# A nanobody against a Corynebacterium nucleic acid-binding protein

The target is a nucleic acid-binding protein from Corynebacterium, or possibly one domain of it.

Target sequence: MEDRAKREGSHAESAADPALARKATAHVALRTCIATRKVKPTAELLRCVAQHSDDGTTRIVPDLHGRLPGRGAWLSPTAEALEKAIEQRRFHRALRLGSVTPDFEELWAVLGREGSQEH

Starting nanobody: EVQLVESGGGVVQPGRSLRLSCAASGFTFSDYDMHWVRQAPGKGLEWIGNITTDGDANYNPSLKSLVTISRDDSTNTLYLQMNSLRAEDTAIYYCARDDDEYDVDPRDFQYWGKGTLVTVSS

Predicted starting complex, target first:
């Protein structure tokens, strides 16, 4: 948060201070689906988080309870969306993965049941 | 240095329309998605919508289709058209730039204008 709001009155007239406006909108948290690029309420999306293991592997895991720390990527909860996001490398951009090759097995287990490959 | 300056706010009667502008400088405007956000008195930030570099807009589904976002890359200007304004639309309106193409949570946006106040008097 670069800019900070201190009071609503001074926020209106002088400089933006988003830090003082820390209240989420009371209404609905929204995210972009990385596969479709449509903006949806978070209740309609699956949050996905990167987990880095001591053995140097990176897994992309579903955050089914909203408790996993770190940066999230939000995905329409379908096998089709997962496939598209993987093929188009949308997780790398959304999760800032750099050059790693992540393992999507746990996402496939939740979203796809067709005996997909391990990669 | 990134600068965003909103204008067009003021006092307006309910049911009227208002167009806000955001003048951008200090970056290549056409390379960035742009956002509108508002904050009503005593409330948190509310994302209104964005417009992509290709000109496609996304809108907060909780808002009526009474808003339209457009951009003019030749003048580095972002616009918000608001129609059929209501008292609950009284707020400070901000334009913002965020470099994360997937994040629409205003709490994460990096570059903000100073806002323009719209008061719908009724």

The site combines hydrophobic side chains, the target's L30, I34, V39 and A94, with basic ones such as its R37, K38, R71 and R93. The nanobody meets this surface with its CDR3 and CDR2 loops and part of its framework. Residues belong to the nanobody unless assigned to the target, and numbering is sequential along each chain, not by an antibody scheme.

All structures and binding changes described here are computed, not measured in the laboratory. Each step alters the best design so far and is compared with it.

## CDR3 and its base

The first step pairs Y102H with F109M. Y102 lies against the target's T32, I34, R93 and A94, and its backbone hydrogen-bonds to that threonine; F109 has no lasting contact. The variant is predicted to bind worse and cannot be placed reliably on the target. The smaller, more polar histidine may suit the site poorly, but either replacement could be responsible.

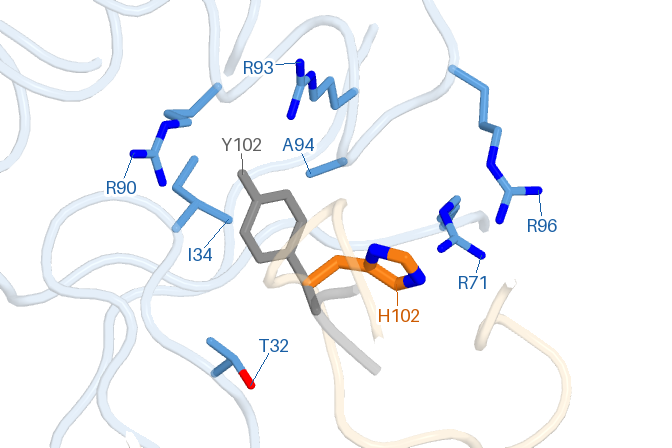
Y102H, with the old side chain in gray, the new one in orange, and target residues including T32, I34, R93 and A94 in blue. The close-ups each come from a single predicted structure, whose polar contacts are dashed; the text follows the consensus of the predictions, so the two can differ.

F109Y and Y111M alter the base of CDR3, where neither original residue steadily touches the target. Predicted binding is weaker, and the binding geometry is uncertain. These aromatic residues may help support the loop, though the contacts offer no explanation.

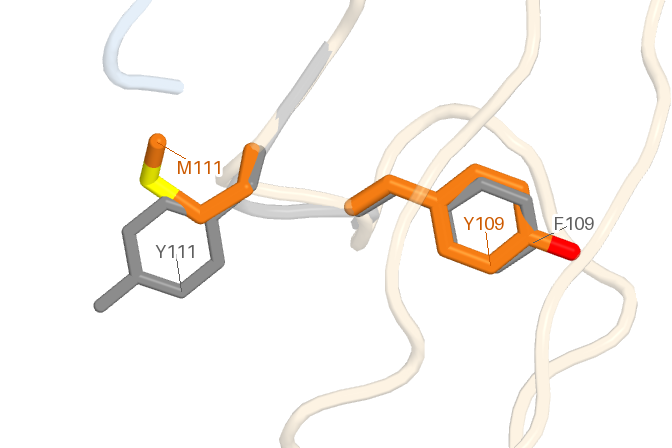
F109Y and Y111M, overlaid on the earlier pose, with no target residue near enough to draw.

## CDR2 and CDR3 around the target's strands

N58Y enlarges a CDR2 residue that rests against the target's V39. The replacement is computed to be unfavorable, so the starting design stays. No dependable pose emerges, but a tyrosine ring is plausibly too bulky this close to the target's strand.

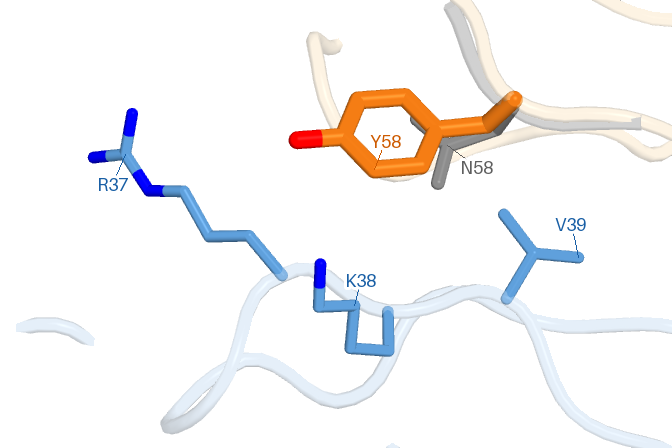
N58Y, overlaid on the earlier pose, beside the target's R37, K38 and V39.

Y102F removes the hydroxyl from the ring lying against the target's I34, R93 and A94, while D108N neutralizes a residue with no regular partner. The pair is predicted to bind better and is carried forward. F102 keeps those neighbors and a backbone hydrogen bond to the target's T32, although the bond between the two backbones is lost. The nanobody shifts, bringing N58 against the target's K38, and N108 stays out of contact. A less polar ring may suit this partly hydrophobic spot, but the lost charge could matter as much.

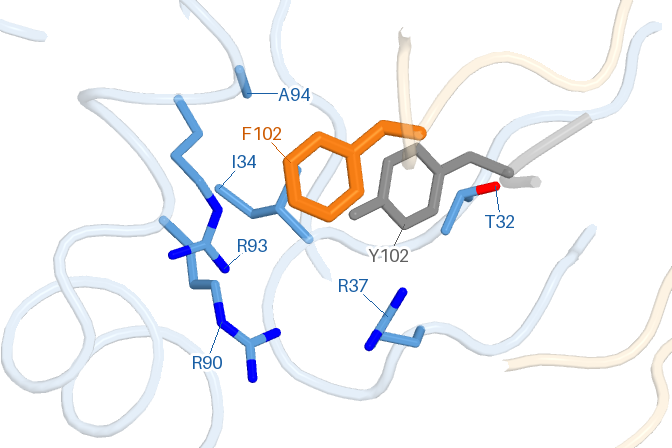
Y102F among the target's T32, I34, R37, R90, R93 and A94.

N50V puts a branched, nonpolar side chain in place of a CDR2 asparagine that only grazes the target's V39. The result is a large predicted loss, with no well-defined complex. Since N50 offers so little direct contact, its amide may instead help organize the nanobody's binding face.

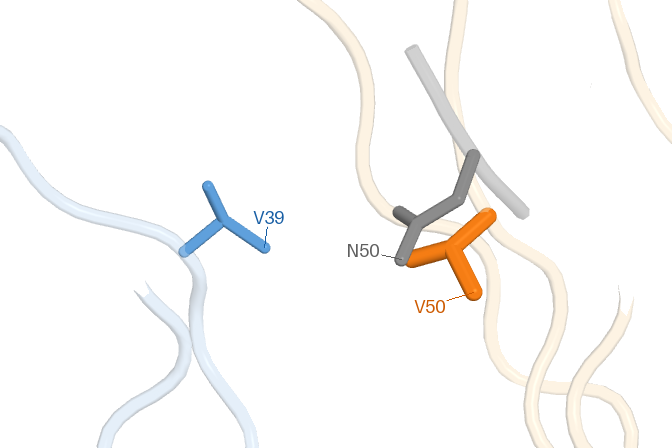
N50V next to the target's V39.

D98A removes a carboxylate at the start of CDR3 that has no steady contact with the target. Predicted binding is stronger, and A98 joins F102 and N108 in the best design so far. The pose changes, yet alanine makes no lasting contact either. The effect is probably indirect, perhaps easing charge repulsion within a very acidic loop.

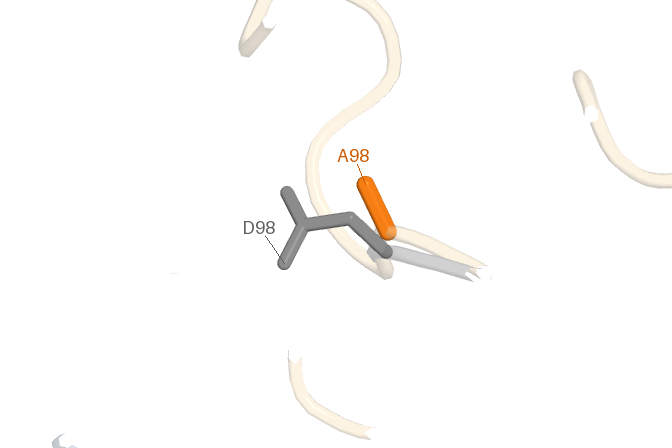
D98A, with the earlier nanobody overlaid on the new pose and no target residue near enough to draw.

V104P and R107Q come together. V104 sits against the target's L30 and V39, whereas R107 has no consistent partner. Predicted binding is about the same, and the pair is not kept. Proline retains the hydrophobic contacts and adds the target's R31, while Q107 brushes the target's A5 and R7. In the shifted pose, F102 regains the backbone-to-backbone bond with the target's T32, but E101 no longer lies against the target's R93. These changes may offset one another.

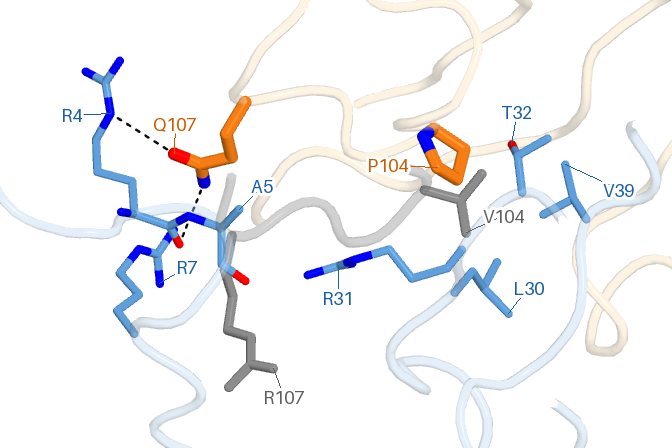
V104P and R107Q, with target residues including A5, R7, L30, R31 and V39.

The next step combines T53S, at a residue in glancing contact with the target's R37, and D105G, at one with no steady contact. The variant is predicted to bind far worse, and its placement is unresolved. Glycine may make CDR3 too flexible, although the loss of the threonine's methyl group cannot be ruled out as a cause.

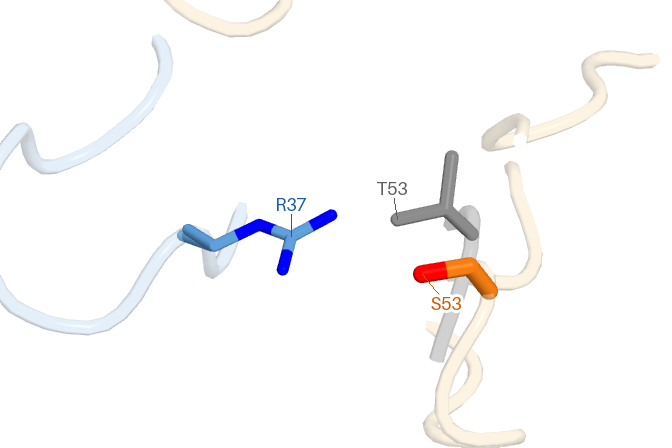
T53S near the target's R37.

N58T changes a residue that now hydrogen-bonds to the backbone of the target's R37 and V39 and rests against its K38 and V39. It is computed to be strongly unfavorable, leaving no trustworthy pose. Together with N58Y, this suggests that asparagine has a reach and hydrogen-bonding pattern suited to the strand, which neither a shorter nor a larger side chain reproduces.

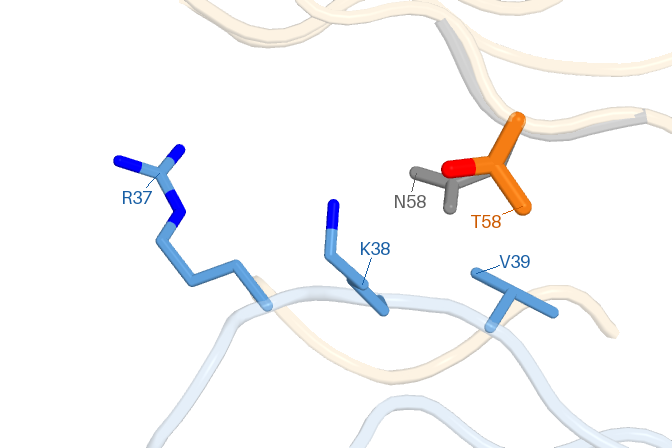
N58T, overlaid on the earlier pose, beside the target's R37, K38 and V39.

D105E lengthens an acidic side chain that has no stable partner on the target. The replacement is predicted to be harmless but no help, and D105 stays. The pose adjusts and the glutamate just reaches the target's R31, probably too lightly to matter.

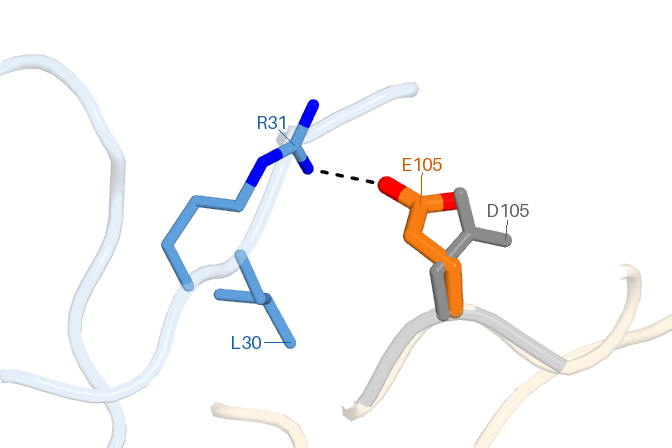
D105E near the target's L30 and R31, with the earlier nanobody overlaid on the new pose.

## The basic residues and the hydrophobic patch

D33T and E101G each remove an acid. D33, in CDR1, forms a salt bridge with the target's R37, and E101 both lies along and forms a salt bridge with the target's R93. Predicted binding is weaker. In the altered pose, T33 has no steady contact and G101 scarcely meets the target's R93. Lost charge pairing is a likely cause, though this step does not separate the two positions.

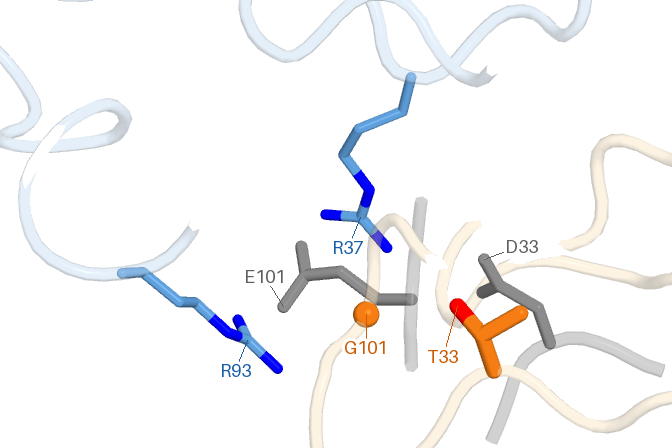
E101G and D33T with the target's R37 and R93.

V104I enlarges the side chain touching the target's L30 and V39, and Q110D adds an acid where there is no lasting contact. Predicted binding hardly changes, so neither is retained. I104 holds the same neighbors and D110 forms a salt bridge with the target's K6, but the nanobody moves and F102 loses contact with the target's R93. The new bridge may merely compensate for that loss.

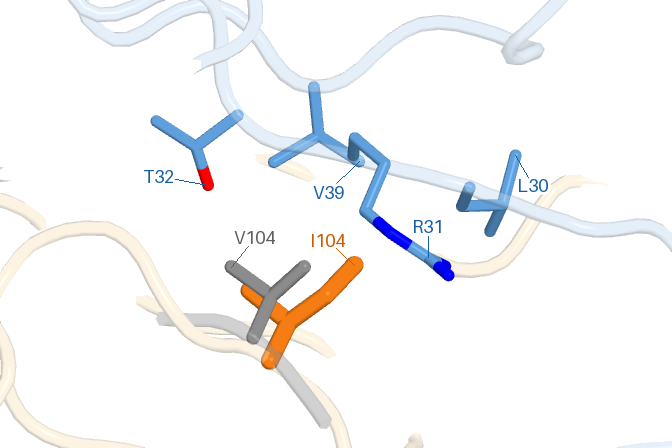
V104I beside the target's L30, R31, T32 and V39.

N50V is tried again, now with A98 present; the asparagine still only skims the target's V39. The variant is predicted to bind far worse. Valine makes no steady contact, the pose shifts, and N58 parts from the target's K38. This fits the idea that N50 helps position CDR2.

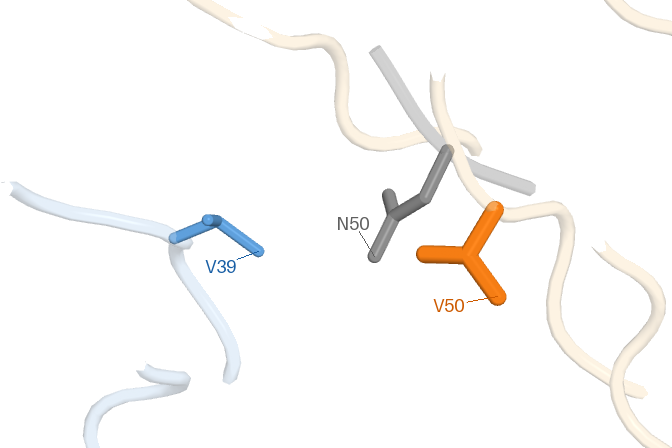
N50V with the target's V39.

## The flank of CDR3 and the target's arginines

P106Q and F109R replace CDR3 residues that have no persistent contact with the target. A large predicted loss follows, and the complex cannot be modelled with confidence. Losing a rigid proline, putting a charge in place of an aromatic ring, or both may disturb the loop's shape.

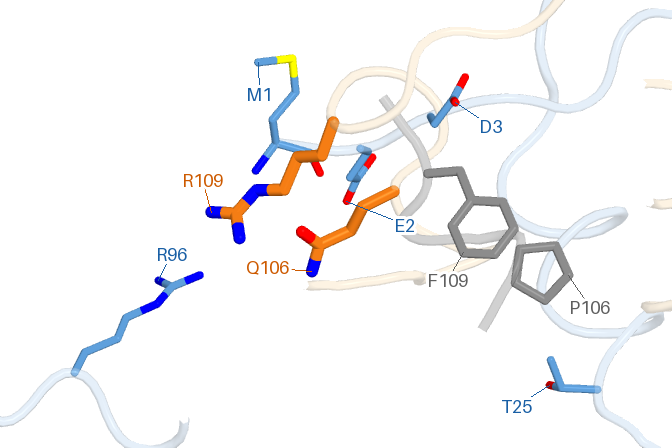
F109R and P106Q, overlaid on the earlier pose, with the target's M1, E2, D3, T25 and R96.

D33N turns the acid paired with the target's R37 into a neutral amide. Predicted binding is essentially unchanged, and D33 is kept. N33 has no steady contact, but in the new pose D54 takes over the salt bridge and W112 meets the target's A5 and E8. A nearby acid seems able to stand in for D33. That hints at E101G as the source of the loss seen with D33T, although threonine need not behave like asparagine.

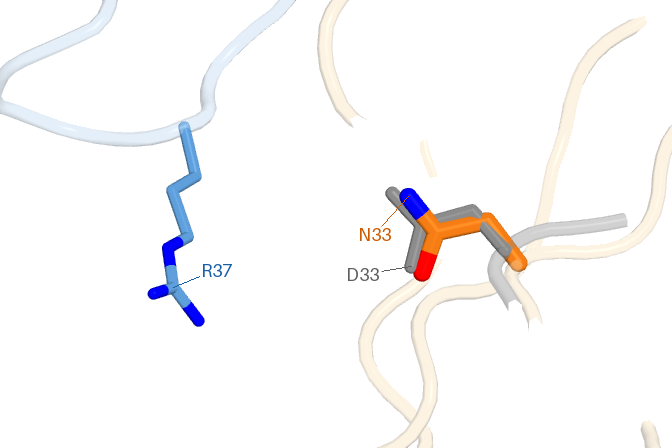
D33N beside the target's R37.

D100K and E101W replace the acids that form salt bridges with the target's R71 and R93, respectively. The combination is computed to be strongly unfavorable. K100 sits near the like charges of the target's R71 and R96, and W101 lies against the target's I34 and R93 without a salt bridge. As the pose changes, F102 loses the target's I34, while D54 pairs with the target's R37. Charge repulsion and crowding by tryptophan may both contribute.

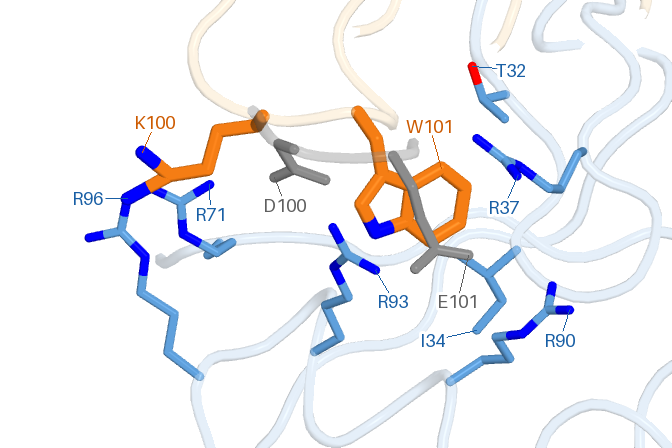
E101W and D100K among target residues including I34, R71, R93 and R96.

F109N alone exchanges a ring with no steady target contact for a small polar group. Predicted binding is much weaker. N109 also stays out of contact, but the nanobody shifts and E101 no longer rests along the target's R93. Every variant that replaces F109 shows a predicted loss, and this one isolates the position, suggesting that the ring braces CDR3 from within the nanobody.

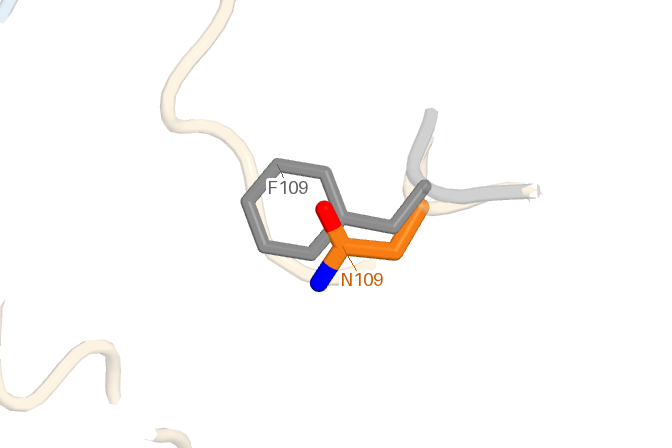
F109N, with the earlier nanobody overlaid on the new pose and no target residue near enough to draw.

T52I makes a CDR2 residue that touches the target's R37 larger and nonpolar. It is predicted to be helpful and is kept. I52 contacts the same arginine in a shifted pose. Isoleucine probably fits better against the arginine's hydrocarbon stem, leaving the charged tip available to D33.

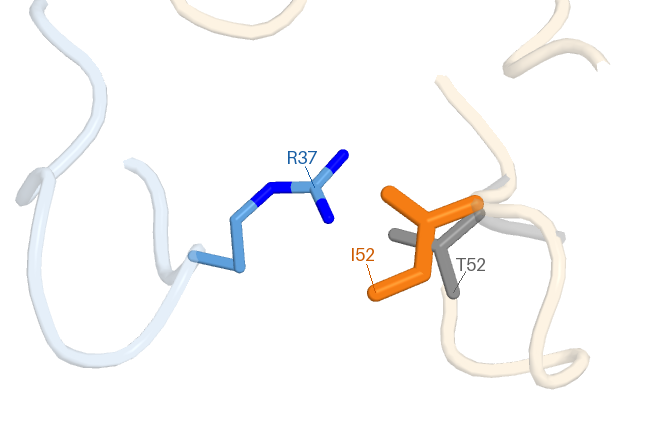
T52I beside the target's R37, with the earlier nanobody overlaid on the new pose.

## The whole interface

The best design overall carries T52I, D98A, Y102F and D108N. It is predicted to bind far better than the starting nanobody, and its interface is modelled with moderate confidence.

Final sequence: EVQLVESGGGVVQPGRSLRLSCAASGFTFSDYDMHWVRQAPGKGLEWIGNIITDGDANYNPSLKSLVTISRDDSTNTLYLQMNSLRAEDTAIYYCARADDEFDVDPRNFQYWGKGTLVTVSS

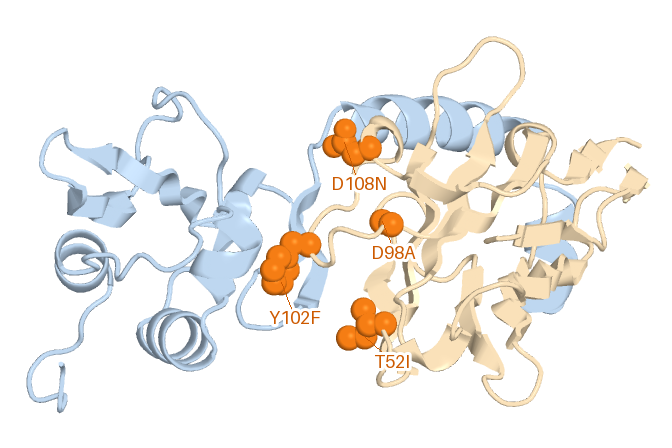
The final complex, with the target in pale blue, the nanobody in pale orange, and side chains that differ from the start as orange spheres.

The predictions favor nonpolar contacts bordered by acids. F102 lies among the target's T32, I34, R37, R93 and A94, with a backbone hydrogen bond to the threonine. W47 and V104 cover the target's L30 and V39, and P61 adds contact with that leucine. Position 104 appears to accept proline or isoleucine too, though each is tested only alongside another replacement.

Around these contacts, D100, E101 and D33 pair with the target's R71, R93 and R37, respectively, with asparagine tolerated at position 33. In CDR2, the predictions prefer isoleucine at 52, against the target's R37, and asparagine at 58, bonded to the target's backbone.

Residues with little or no contact matter as well: the predictions favor asparagine at 50, alanine at 98 and phenylalanine at 109. They argue against valine at 50, tyrosine or threonine at 58, and a small polar residue at 109. On the weaker evidence of paired replacements, they also discourage a positive charge at 100, loss of the acid at 101, and changes likely to loosen CDR3.